User: What is the target, and where does the binder sit?

Model: It is a response regulator receiver domain-containing protein from Polaribacter sp. KT25b, possibly just one domain of it. The site is a largely helical surface with exposed aromatic and aliphatic side chains, bordered by polar and acidic ones.

User: Here is the target sequence: MFFYIFIMPKRNKILLIDDNYATNFYHNIIINNLDTSNEVDYCTDGIDALNYLSNKGKYKANDSYPRPDIIFLDLNMPKMNGIEFLEVYKNLSKEQKGEKLIVMLTISLNEKEKTKIKLFQDVIDIENKPITEEYLSKIITT

And the starting 63-residue minibinder: MSDSFTPYEQKAIADFLELLQEFAEKYKEKGGIDPDELEKIIREYTLQFIAFIKEQREREEKQ

Predicted starting complex, target first:
């Protein structure tokens, strides 16, 4: 159980959208190693992620949209893959969207595939999994 | 280590151990960290992940 700190620290709300238990657990370690005040939530498919962002389904009791500072999105997920997620995400309201969204890859994409992902204006970057501490530090400070 | 992990669980554990090995190498390269403390941290993360995998199995079996 985490204790809430009333001092005004720099903290980020980070959403991991990935169905891989090992990767999610590992990324949580990396995020907390940079700053233990970072808040991490994860969703294991695109439908759960959309419900989380829009306060629907099991999240309907929330008073306000979570509005994560950073979303890390894996493309290869069951039920709703990352591309399908992005098609719906682009139509969410500004109040529902995260501030930054990064696509995570398990395999290298060719230039045509990368170009298709970059057509989603919400996507600010594409990075290979696992996300490194160095990369995460860069994203948080920018 | 518990026996009776499914092939899916075995792969998840193997994947996590590979990530932890990369984590350990990066921390050794940074220097300034006590090797004994690093080993303790790695062991603790491994145990925490194994407990997490067992908890997920128990929840699925109670459906």
């Amino acid at each position: 159980m985490f204790f809430y700190i009333f001092i005004m620290p720099k903290r980020n709300k980070i959403l991991l959208i990935d169905d891989n238990y090992a990767t999610n657990f590992y990324h949580n370690i990396i995020i907390n190693n940079l700053d233990t005040s970072n808040e991490v939530d994860y969703c294991t498919d695109g439908i759960d992620a959309l419900n989380y962002l829009s306060n629907k389904g099991k999240y309907k009791a929330n008073d306000s949209y979570p509005r994560p500072d950073i979303i890390f999105l894996d493309l290869n997920m069951p039920k709703m893959n990352g591309i399908e997620f992005l098609e719906v995400y682009k139509n969410l309201s500004k109040e529902q969207k995260g501030e930054k969204l990064i696509v995570m890859l398990t395999i290298s994409l060719n230039e045509k595939e990368k170009t298709k992902i970059k057509l989603f204006q919400d996507v600010i970057d594409i990075e290979n999994k696992p996300i490194t501490e160095e990369y995460l530090s860069k994203i948080i400070t920018t | 280590m518990s026996d009776s992990f499914t092939p899916y669980e075995q792969k998840a554990i193997a994947d996590f151990l590979e990530l932890l090995q990369e984590f350990a190498e990066k921390y050794k390269e940074k220097g300034g960290i006590d090797p004994d403390e690093l080993e303790k941290i790695i062991r603790e993360y491994t145990l925490q992940f194994i407990a997490f995998i067992k908890e997920q199995r128990e929840r699925e079996e109670k459906q």

How do they meet?

Model: Every structure and binding outcome here is a computational prediction, not a measurement. The binder's first helix lies across target Ala22, Phe25, Tyr26 and Ile30 and reaches Glu133. Its second helix covers target Tyr21, Phe25 and Ile29. Each candidate is compared with the baseline, the best design so far.

User: The first change is L19A. Binder Leu19 packs against target Ala22, Tyr26 and Pro130. What happens?

Model: It is predicted to destabilize the complex, and no reliable pose emerges. Alanine is probably too short to fill the space between those residues.

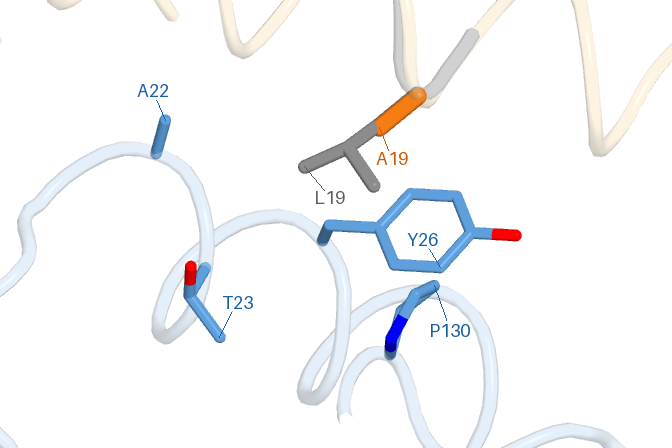
L19A on the earlier pose, with the old side chain gray, the new one orange, and target Ala22, Thr23, Tyr26 and Pro130 blue. Each close-up shows one of several predicted models, with close polar atoms joined by dashes; the text follows the consensus of the predictions, so the two can differ.

User: What about K40A? Binder Lys40, in the second helix, has no steady target contact.

Model: This candidate comes out behind in the prediction, with its placement uncertain. The contacts do not explain why.

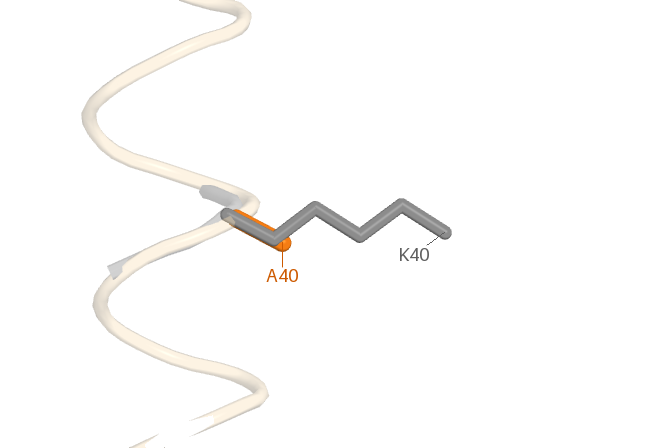
K40A on the earlier pose, with no target residue near enough to draw.

User: Next are F16M, L19W and Q48W. Besides Leu19, these replace binder Phe16, on target Ala22, Phe25, Tyr26 and Ile29, and Gln48, on target Phe25.

Model: The modelled interface deteriorates, leaving no dependable pose. The tryptophans may crowd the surface, but no single change can be blamed.

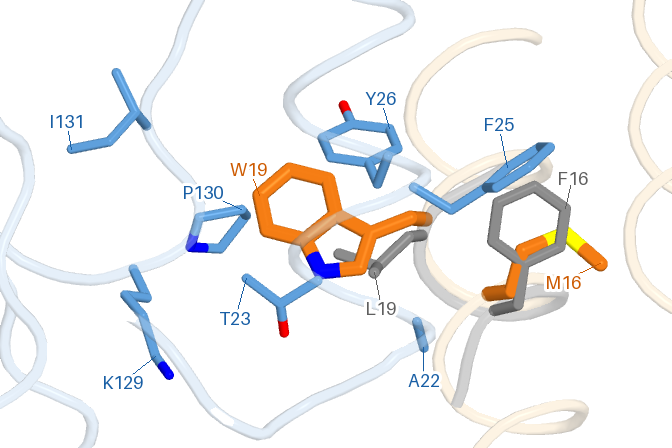
L19W and F16M on the earlier pose, near target Ala22, Phe25, Tyr26 and Pro130.

User: And Y27R? Binder Tyr27, in the first helix, hydrogen-bonds to target Asn33 and Glu133.

Model: It is predicted to stabilize the complex greatly and becomes the baseline. Arg27 gives up the Asn33 bond and forms a salt bridge with Glu133. A long, positive side chain probably suits this acidic edge better than a neutral hydroxyl.

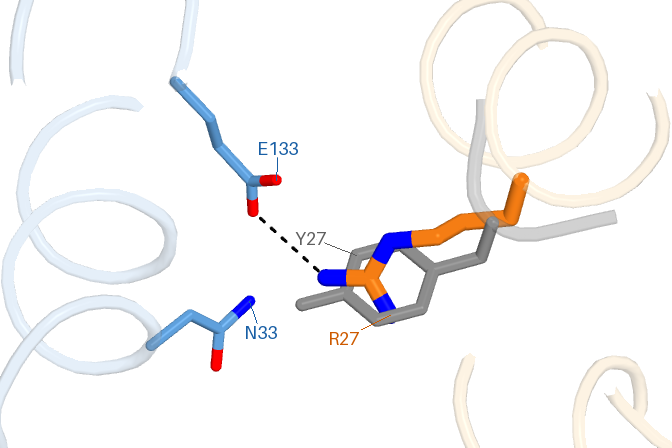
Y27R beside target Asn33 and Glu133.

User: How about F16L, K26E and F49W? Binder Phe16 lies on the target's Phe25 and Tyr26 patch, Lys26 has no steady partner, and Phe49 packs against target Tyr21, Ala22 and Phe25.

Model: The prediction puts this candidate far behind, without a trustworthy pose. Tryptophan may be too bulky, or the new negative charge may repel the target's acidic edge.

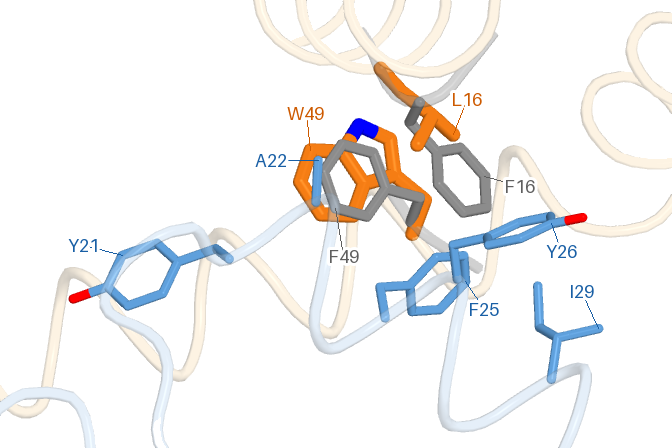
F49W and F16L with target Tyr21, Ala22, Phe25, Tyr26 and Ile29.

User: What does L19M do, replacing the leucine on target Ala22, Tyr26 and Pro130?

Model: The modelled interface deteriorates. Binder Met19 keeps those partners and adds target Thr23, so the contacts do not account for the loss. Methionine's flexibility may carry a cost.

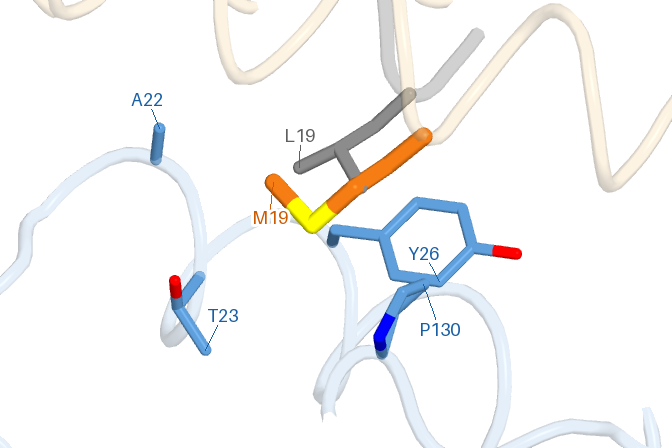
L19M among target Ala22, Thr23, Tyr26 and Pro130.

User: Suppose A12L and D15E accompany L19M. In the binder's first helix, Ala12 only grazes target Ala22, and Asp15 grazes target Asn20 and Ala22.

Model: Together they come out ahead in the prediction, and all are carried forward. Leu12 packs against target Tyr21 and Ala22, Glu15 hydrogen-bonds to Asn20, and Met19 again reaches Thr23. Binder Lys30 gains a salt bridge with target Glu134, while binder Phe16 loses target Ala22 and binder Phe49 loses target Tyr21. Since L19M alone fell behind, the longer reach at 12 and 15 probably helps, though neither is isolated.

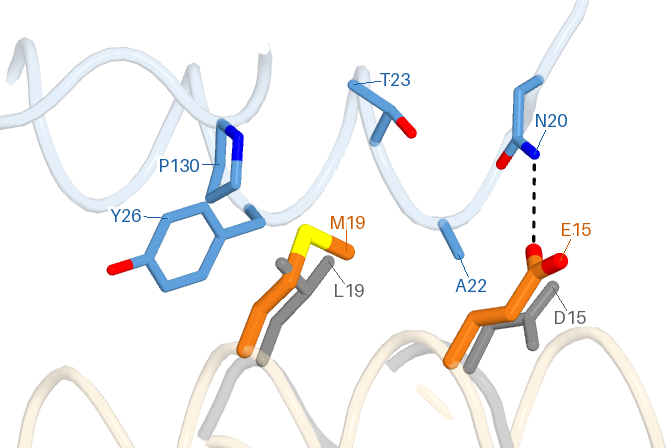
L19M and D15E with target Asn20, Ala22, Thr23, Tyr26 and Pro130.

User: Now E15P, F16Y and R27Y. Binder Glu15 bonds to target Asn20, Phe16 lies on target Phe25, Tyr26 and Ile29, and Arg27 pairs with target Glu133.

Model: These are predicted to destabilize the complex severely, and the binder finds no convincing position. Proline tends to disrupt helices and cannot make glutamate's hydrogen bond, while R27Y reverses an earlier gain. Either could contribute.

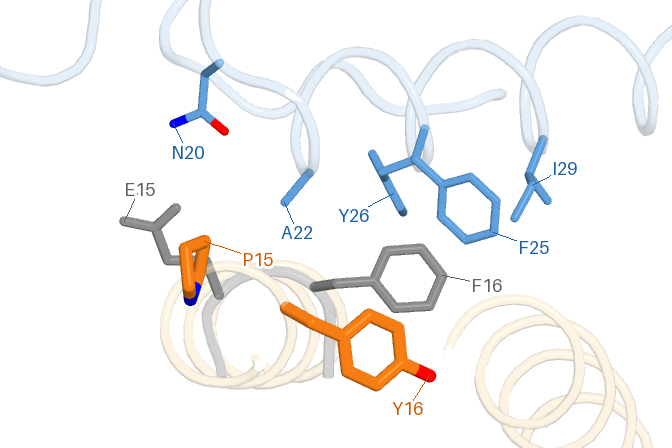
F16Y and E15P near target Asn20, Ala22, Phe25, Tyr26 and Ile29.

User: What of F23L? Binder Phe23, in the first helix, rests on target Tyr26 and Ile30.

Model: The modelled interface deteriorates sharply, and the pose becomes uncertain. Leucine is still hydrophobic, so the ring's size and flat shape seem to matter.

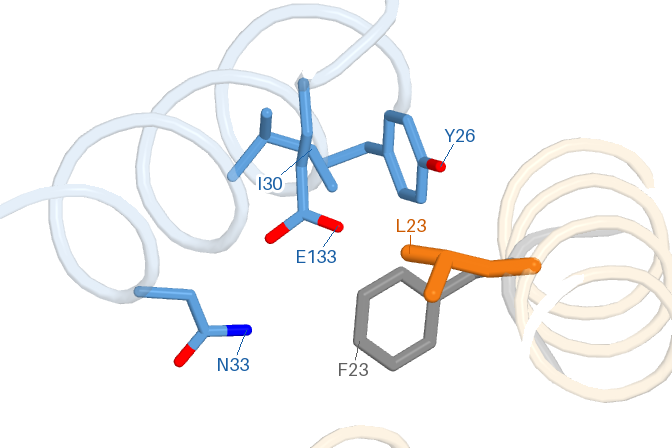
F23L on the earlier pose, near target Tyr26, Ile30, Asn33 and Glu133.

User: And F23Q, at the same spot on target Tyr26 and Ile30?

Model: It too comes out far behind in the prediction. Gln23 keeps Tyr26 but loses Ile30, although binder Phe49 regains target Tyr21. Like leucine, glutamine probably cannot cover the surface the ring does.

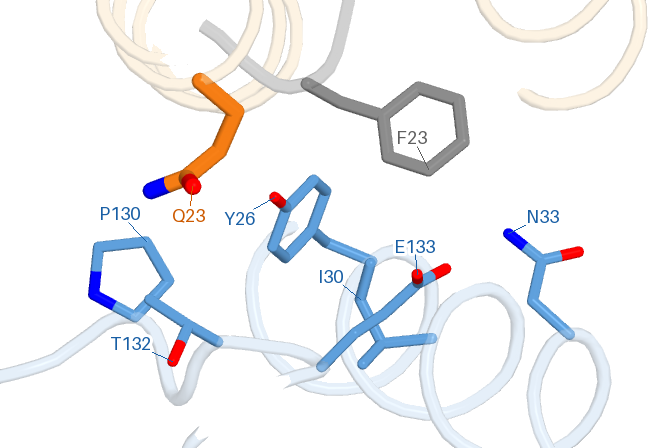
F23Q with target Tyr26, Ile30, Asn33 and Glu133.

User: Consider L12F, F16Y and F52L. Binder Leu12 touches target Tyr21 and Ala22, Phe16 touches target Phe25, Tyr26 and Ile29, and Phe52 touches target Tyr21 and Phe25.

Model: A large destabilization is predicted, with no reliable pose. Both candidates carrying F16Y fare poorly, perhaps because its hydroxyl meets a nonpolar patch, but both include other changes.

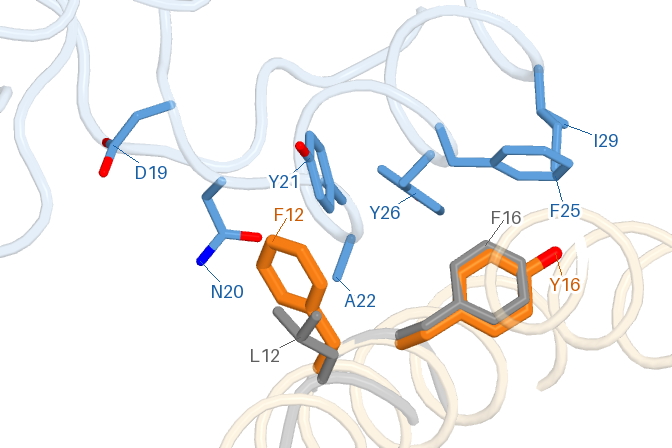
F16Y and L12F on the earlier pose, near target Tyr21, Ala22, Phe25 and Tyr26.

User: What about Q48I, F49I and E60L in the second helix? Binder Gln48 touches target Phe25, Phe49 touches target Ala22 and Phe25, and Glu60 brushes target Tyr21.

Model: The modelled interface deteriorates badly, and the binding arrangement is unresolved. Losing the Phe49 ring is a plausible cause, as is isoleucine's weaker liking for helices.

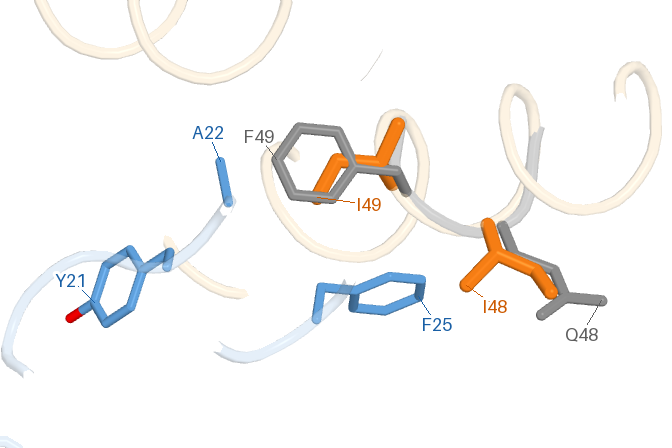
F49I and Q48I on the earlier pose, beside target Tyr21, Ala22 and Phe25.

User: Then Q10R, F16L and I53L? Binder Gln10 and Ile53 have no steady contact in this baseline, and Phe16 lies on target Phe25, Tyr26 and Ile29.

Model: The set is predicted to stabilize the complex and becomes the baseline. Leu16 keeps Phe25 and Tyr26, Leu53 grazes target Tyr21, and Arg10 has no steady partner. Binder Phe49 regains Tyr21, but binder Gln48 and Phe52 leave Phe25, and binder Tyr45 loses a hydrogen bond to target Asn33. The contacts do not clearly explain the gain, though position 16 can evidently do without a ring here.

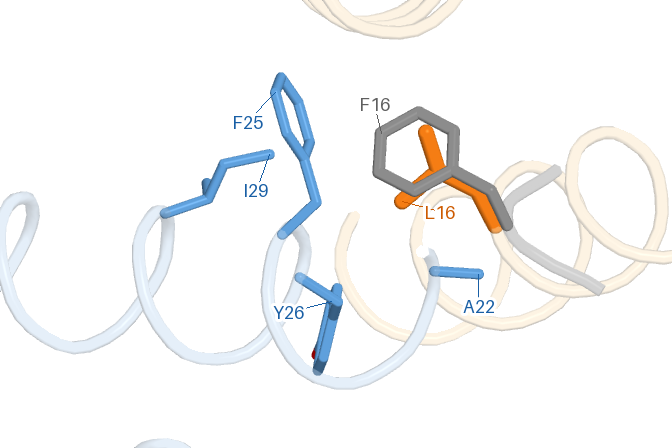
F16L with target Ala22, Phe25, Tyr26 and Ile29.

User: How do K26R, Y45F and F52K fare? Binder Lys26 now forms a salt bridge with target Glu134, Tyr45 packs against target Ile29, and Phe52 against target Tyr21.

Model: They come out far behind in the prediction, with no dependable pose. F52K is the least conservative change, trading ring packing for a charge, but its role is not isolated.

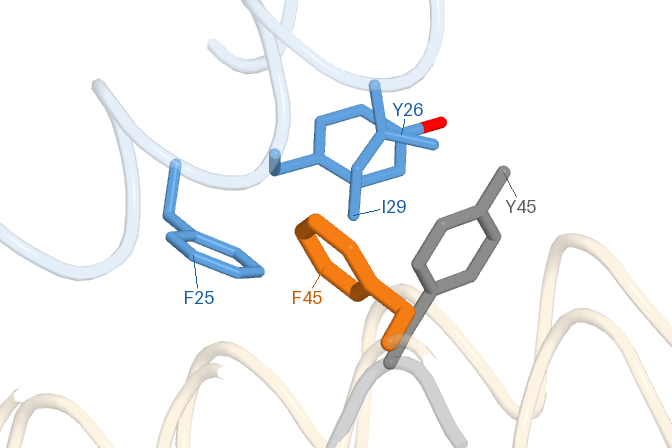
Y45F on the earlier pose, near target Phe25, Tyr26 and Ile29.

User: And E22G? Binder Glu22, in the first helix, has no steady target contact.

Model: The prediction is essentially unchanged, so the baseline stays. Gly22 has no steady contact either, which suggests this side chain contributes little.

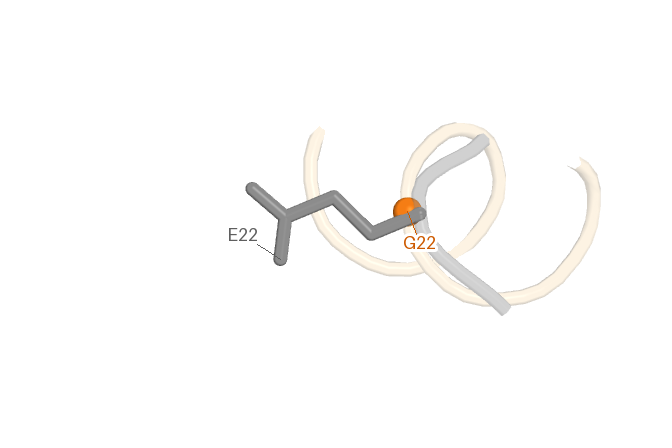
E22G, with no target residue near enough to draw.

User: What about E15Q, L20I and R27Q? Binder Glu15 bonds to target Asn20, Leu20 packs against target Tyr26, and Arg27 pairs with target Glu133.

Model: The modelled interface deteriorates greatly, and no convincing pose remains. Neutral glutamine cannot form the salt bridge to Glu133, a likely cost, though the other changes may matter too.

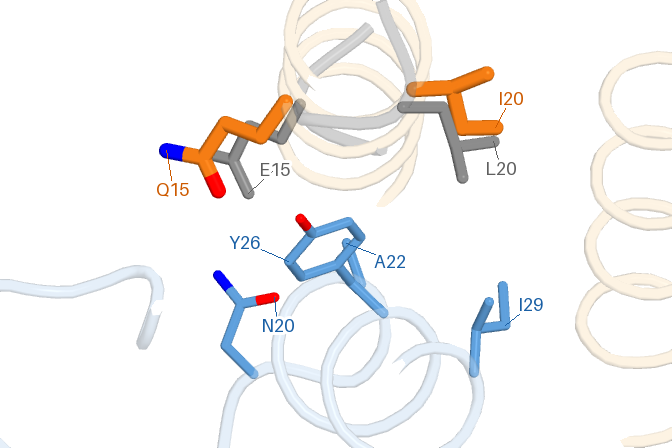
L20I and E15Q on the earlier pose, near target Asn20, Ala22, Tyr26 and Ile29.

User: And Q56L? Binder Gln56, in the second helix, both packs against and hydrogen-bonds to target Tyr21.

Model: It is predicted to destabilize the complex strongly, leaving the placement uncertain. Leucine can pack but its side chain cannot hydrogen-bond, so that polar link probably matters.

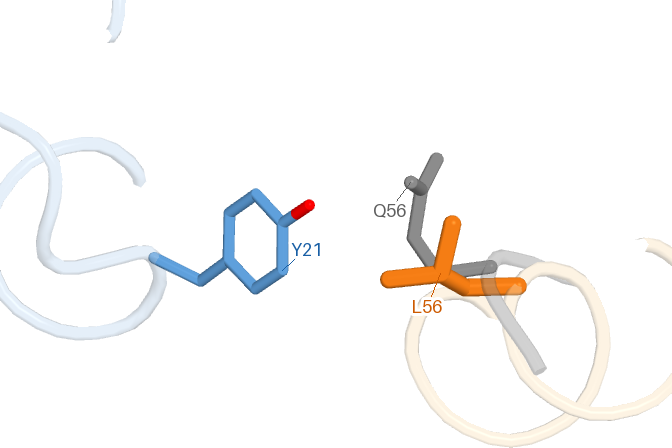
Q56L on the earlier pose, beside target Tyr21.

User: Which design is best overall?

Model: The one carrying Q10R, A12L, D15E, F16L, L19M, Y27R and I53L. It comes out far ahead of the start in the prediction, with a confidently modelled interface.

Its sequence is: MSDSFTPYERKLIAELLEMLQEFAEKRKEKGGIDPDELEKIIREYTLQFIAFLKEQREREEKQ

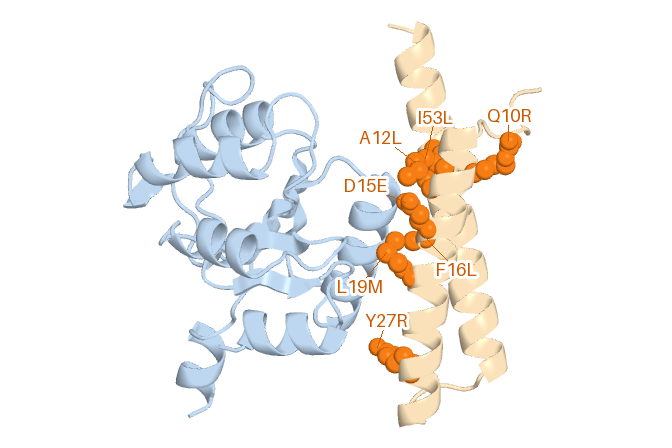
The final complex, with the target pale blue, the binder pale orange, and side chains that differ from the start as orange spheres.

User: So what does this target want from a binder?

Model: The predictions favor a hydrophobic center with polar links at its edges. The clearest support, from single changes, is for binder Phe23 on target Tyr26 and Ile30, Arg27 paired with target Glu133, and Gln56 hydrogen-bonded to target Tyr21. Position 19 suits leucine or, alongside Leu12 and Glu15, methionine.

With less direct support, they favor binder leucines at 12, 16 and 20 over target Tyr21, Ala22, Phe25 and Tyr26, and aromatics at 45, 49 and 52 over target Ile29, Phe25 and Tyr21. At the edges, binder Glu15 meets target Asn20 and binder Lys26 meets target Glu134.

They disfavor shrinking binder position 19 to alanine, removing the ring at 23, neutralizing 27 or putting leucine at 56. Proline in the first helix and tryptophan at the interface are suspect, though seen only in combinations. Even away from the target, caution is warranted: binder Glu22 tolerates glycine, but replacing Lys40 with alanine carries a predicted cost.